Substitutions in a minibinder against a dioxygenase ferredoxin

The target is the ferredoxin subunit of 3-phenylpropionate/trans-cinnamate dioxygenase from Micrococcus.

Target sequence: MTDTAATENAEIHVGAATDLPEGQGLVVPTGTTGHWDDIAVFHTQDGRFHAVDDSCTHGDVSLAEGELEEDTIECWLHGSAFCLTDGKPQCLPATEPIGVHRVEERDGQLYLTVVDKKQK

Starting binder sequence: QRVYYERITDPDQIQYILNVLRQGREEKVRRIVEKLIRQVARRNGLDAPFRVTRMRREGDRYYFDARAIGRPASASFSIRPSERTAEVRIRAQ

All structures and binding changes here are computational predictions, not measurements.

Design 1 carries Q13F/R38K. In the starting binder, the first parent, Gln13 of helix 1 grazes target Trp76, Leu77 and His78, while Arg38 of helix 2 has no stable contact. How does the pair change binding?

Result: It boosts predicted binding, and this design becomes the parent. Phe13 rests against target Leu77 and Lys38 brushes Glu65. Binder Asp12 gains a hydrogen bond to target His58, while binder Tyr16 loses its packing against Trp76. Covering the hydrophobic Leu77 plausibly helps, though neither substitution is tested alone.

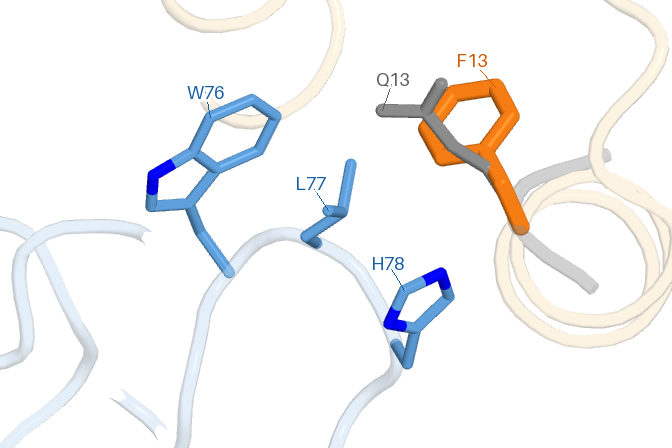
Q13F beside target Trp76, Leu77 and His78, with the old side chain gray, the new one orange and target residues blue. These views use one predicted model apiece and draw its polar contacts as dashes; a bond that most other predictions lack is treated as absent in the text.

Design 2 makes D12L/Y16F in helix 1. Asp12 hydrogen-bonds to target His58 and lies against His78; Tyr16 hydrogen-bonds to target Glu74 and covers Leu77, His78 and Gly79. How does it compare with the parent?

Result: It is predicted to bind better, and both substitutions stay. Leu12 meets target His78 and Pro93, Phe16 spans Glu74, Leu77, His78 and Gly79, and binder Lys28 settles against target Glu67. Two hydrogen bonds disappear, which suggests that nonpolar packing is worth more on this patch.

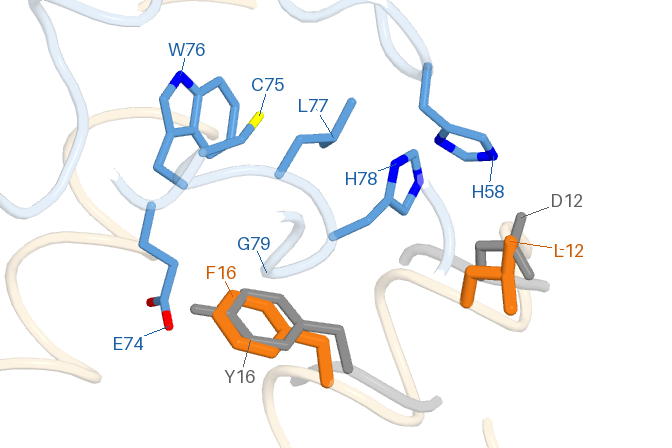
D12L/Y16F with target His58 and Glu74 through Gly79.

Design 3 carries D10L/F13L. Asp10, in a binder loop, sits against target His78 and hydrogen-bonds to it, while Phe13 covers target Leu77. Is binding worse or better?

Result: Far worse, as modelled. Leu13 still reaches Leu77, but Leu10 has no lasting contact. Binder Leu12 loses target His78 and Pro93, and binder Lys38 loses a salt bridge to Glu65. The Asp10 hydrogen bond, which leucine cannot replace, may steady the neighboring helix.

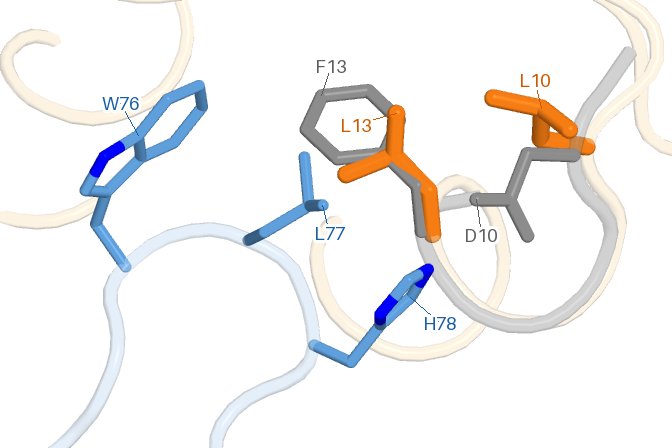
D10L/F13L near target Trp76, Leu77 and His78.

Design 4 makes K35L in helix 2, where Lys35 lies against target Glu65 and Trp76. Does it raise binding?

Result: It does in the prediction, and this becomes the parent. Leu35 keeps both partners, and probably suits the tryptophan ring better than a charged side chain does. Salt bridges to target Glu67 form from binder Arg25 and Lys28 as the one from Arg31 disappears, and binder Leu36 and Gln39 ease away from Trp76.

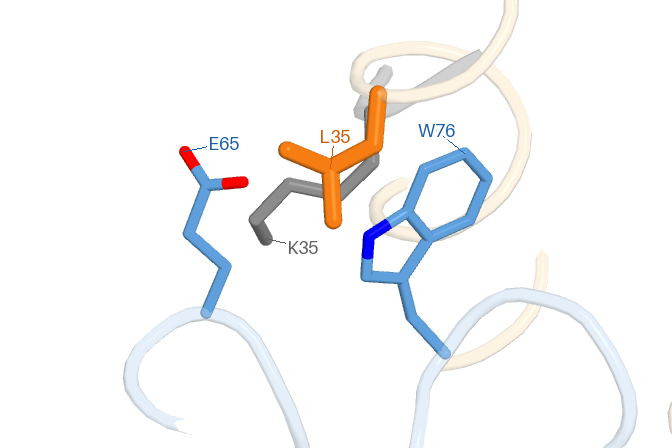
K35L beside target Glu65 and Trp76.

Design 5 carries D10T/F13S. Asp10 hydrogen-bonds to target His78, and Phe13 rests on target Leu77. How does the pair alter the interaction?

Result: The computed interaction is greatly diminished. Thr10 only skims His78, although Ser13 now hydrogen-bonds to it and binder Phe16 adds contact with target Trp76. These gains apparently cannot replace the aspartate's bond and the cover over Leu77.

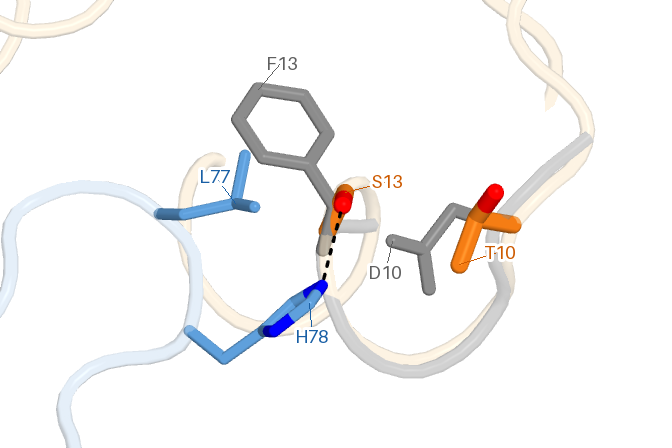
D10T/F13S with target Leu77 and His78.

Design 6 makes I32L in helix 2, where Ile32 lightly touches target Trp76. Is it an improvement over the parent?

Result: No, predicted binding is on par, so the parent stays. Binder Leu32 and Gln39 both press against Trp76, but more contact with this ring brings no clear benefit.

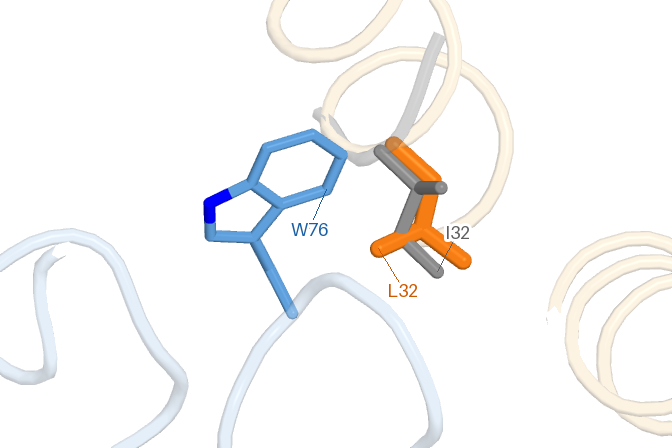
I32L next to target Trp76.

Design 7 carries F16G/L35Y. Phe16 spans target Glu74, Leu77, His78 and Gly79, and Leu35 contacts target Glu65 and Trp76. What happens to binding?

Result: Predicted binding erodes sharply, and the binder cannot be placed reliably. Glycine removes a central ring and may loosen helix 1, while tyrosine may crowd Trp76; either could be responsible.

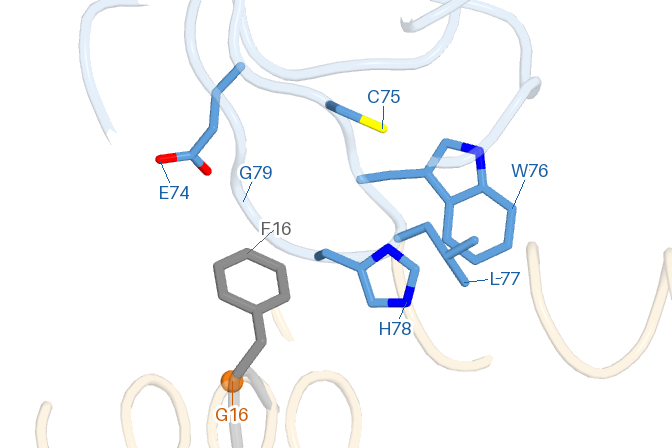
F16G laid onto the parent's pose, with target Glu74 through Gly79.

Design 8 carries D10I/R31P. Asp10 hydrogen-bonds to target His78, while Arg31 of helix 2 grazes target Glu65. How does it compare with the parent?

Result: It is expected to bind far worse, and no dependable complex emerges. Isoleucine cannot make the aspartate's hydrogen bond, and proline tends to break helices, so both may contribute.

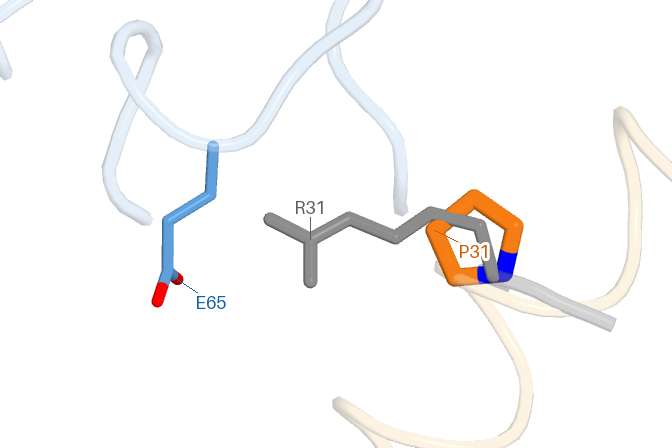
R31P overlaid on the parent's pose, near target Glu65.

Design 9 makes F13L alone, replacing the ring that covers target Leu77. Is binding worse or better?

Result: Neither; modelled binding is about unchanged, and the parent keeps Phe13. Leu13 holds the Leu77 contact, and binder Phe16 picks up target Trp76. Either hydrophobic side chain seems adequate, which points to D10L as the likely cause of the drop in design 3.

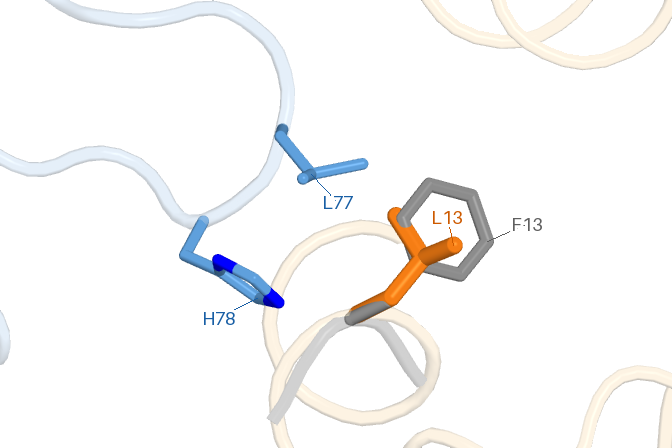
F13L beside target Leu77 and His78.

Design 10 carries D10T/I32G. Asp10 bonds to target His78, and Ile32 just reaches target Trp76. Does the pair raise binding?

Result: It doesn't; it lowers predicted binding steeply and leaves the binder's placement uncertain. Losing the aspartate is again a suspect, but glycine could also destabilize helix 2.

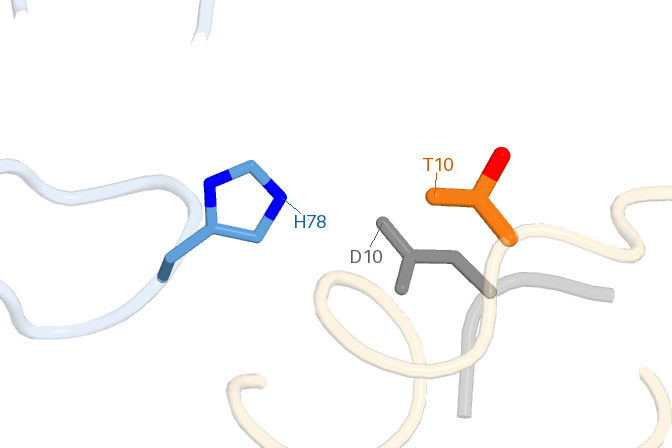
D10T next to target His78.

Design 11 carries F16W/L35M. Phe16 lies across target Glu74, Leu77, His78 and Gly79, and Leu35 meets target Glu65 and Trp76. How is the interaction altered?

Result: The predicted interaction is diminished. Met35 keeps the same partners. Trp16 hydrogen-bonds to the backbone of target Trp76 but gives up Leu77, and binder Leu12 loses target Pro93. The larger ring may disturb the fit of helix 1, though the more flexible methionine could share the cost.

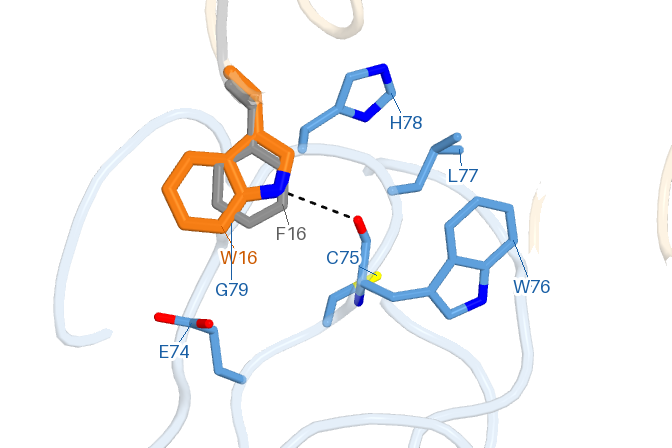
F16W with target Glu74 through Gly79.

Design 12 makes Q39F in helix 2, where Gln39 brushes target Val61 and Trp76. Does it improve on the parent?

Result: No, computed binding is comparable, and the substitution is not kept. Phe39 packs against both residues, so the contacts alone do not explain the lack of gain.

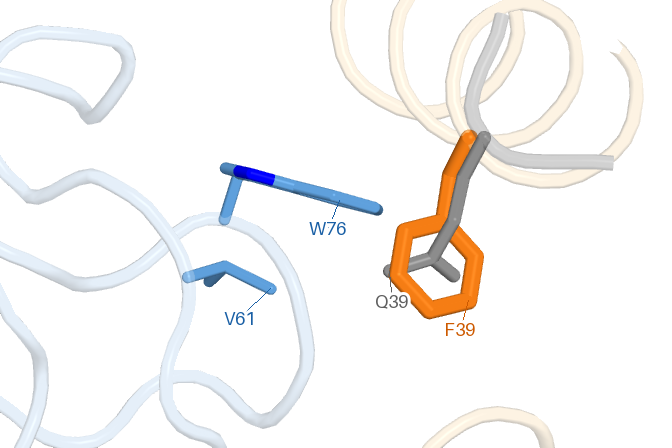
Q39F beside target Val61 and Trp76.

Design 13 makes L35Y/L36F in helix 2. Leu35 sits against target Glu65 and Trp76, and Leu36 skims that same tryptophan. How does binding change?

Result: Predicted binding falls greatly, with no trustworthy arrangement of the complex. Two larger rings may overcrowd Trp76 or disturb the binder's fold. Design 7 also contains Tyr35, but neither design isolates it.

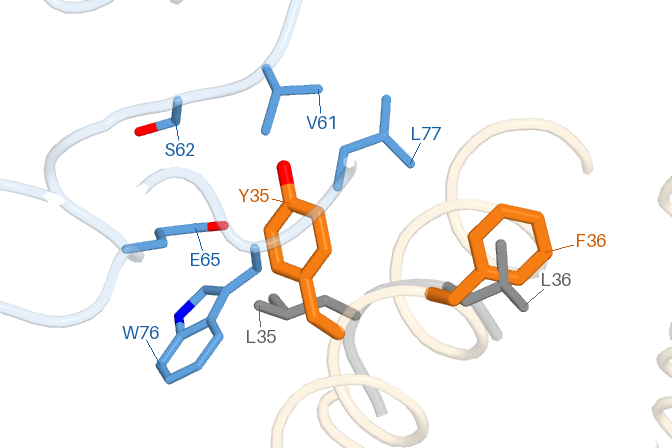
L35Y/L36F near target Val61, Glu65, Trp76 and Leu77.

Design 14 carries L12M/F16S. Leu12 contacts target His78 and Pro93, and Phe16 covers target Glu74, Leu77, His78 and Gly79. How does it fare against the parent?

Result: It is predicted to bind far worse. Met12 keeps both partners and adds target His58, whereas Ser16 retains only His78. Losing the broad phenyl surface is the likelier cause.

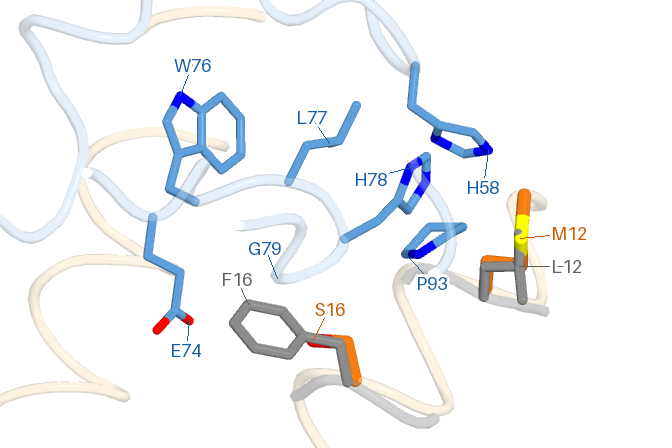
L12M/F16S with target residues including His58, Glu74, Leu77, His78 and Pro93.

Design 15 carries L12N/K28N. Leu12 rests on target His78 and Pro93, while Lys28 of helix 2 forms salt bridges with target Glu67 and Glu74. Is binding worse or better?

Result: Much worse by prediction, and the model finds no convincing way to seat the binder. Asparagine offers neither leucine's nonpolar surface nor lysine's charge, so both losses may matter.

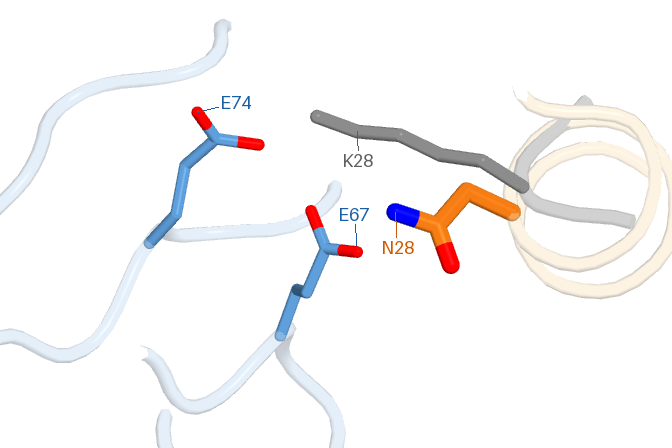
K28N placed on the parent's pose, with target Glu67 and Glu74.

Design 16 makes R71V in a binder loop, where Arg71 has no persistent target contact. Does it raise binding?

Result: It doesn't; predicted binding is flat, and the parent stands. Binder Leu36 gains contact with target Trp76, but Val71 also stays out of the interface, which probably explains the neutral result.

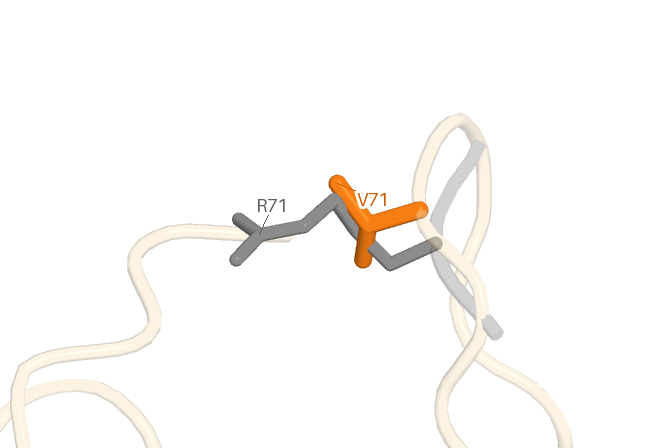
R71V, with no target residue near enough to be drawn.

The best overall is design 4, which accumulates D12L/Q13F/Y16F/K35L/R38K. It is predicted to bind far better than the starting binder, and its interface is modelled with confidence.

Final binder sequence: QRVYYERITDPLFIQFILNVLRQGREEKVRRIVELLIKQVARRNGLDAPFRVTRMRREGDRYYFDARAIGRPASASFSIRPSERTAEVRIRAQ

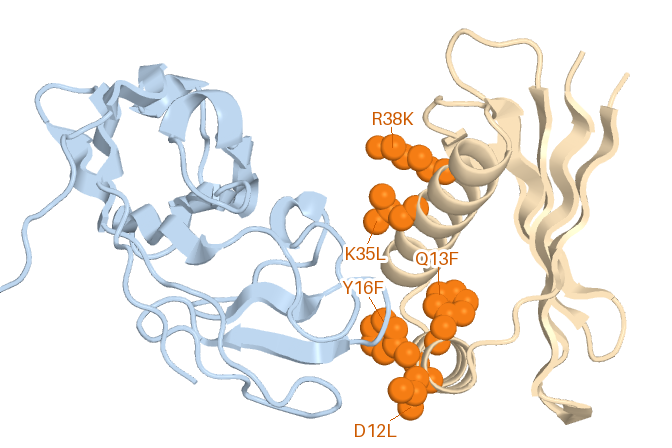
The whole final complex, with the target pale blue, the binder pale orange and side chains that differ from the start as orange spheres.

The predictions favor a nonpolar surface over the target loop holding Trp76, Leu77 and His78. On the binder, that means leucine at 12 against His78 and Pro93, phenylalanine or leucine at 13 against Leu77, phenylalanine at 16 across Glu74 and Leu77 to Gly79, and leucine at 35 against Trp76. They also favor keeping binder Asp10 for its hydrogen bond to His78: every design replacing it fares far worse, although each carries a second substitution. Around this patch, the best design sets positive charges against the target's glutamates, with binder Arg25 at Glu67, Lys28 at Glu67 and Glu74, and Lys38 at Glu65.

On the evidence of paired substitutions, the predictions argue against shrinking or enlarging binder Phe16, putting aromatic rings at 35 and 36, trading Leu12 and Lys28 for asparagine, and introducing glycine or proline into the interface helices. Extra packing from binder positions 32 or 39 offers no clear predicted gain.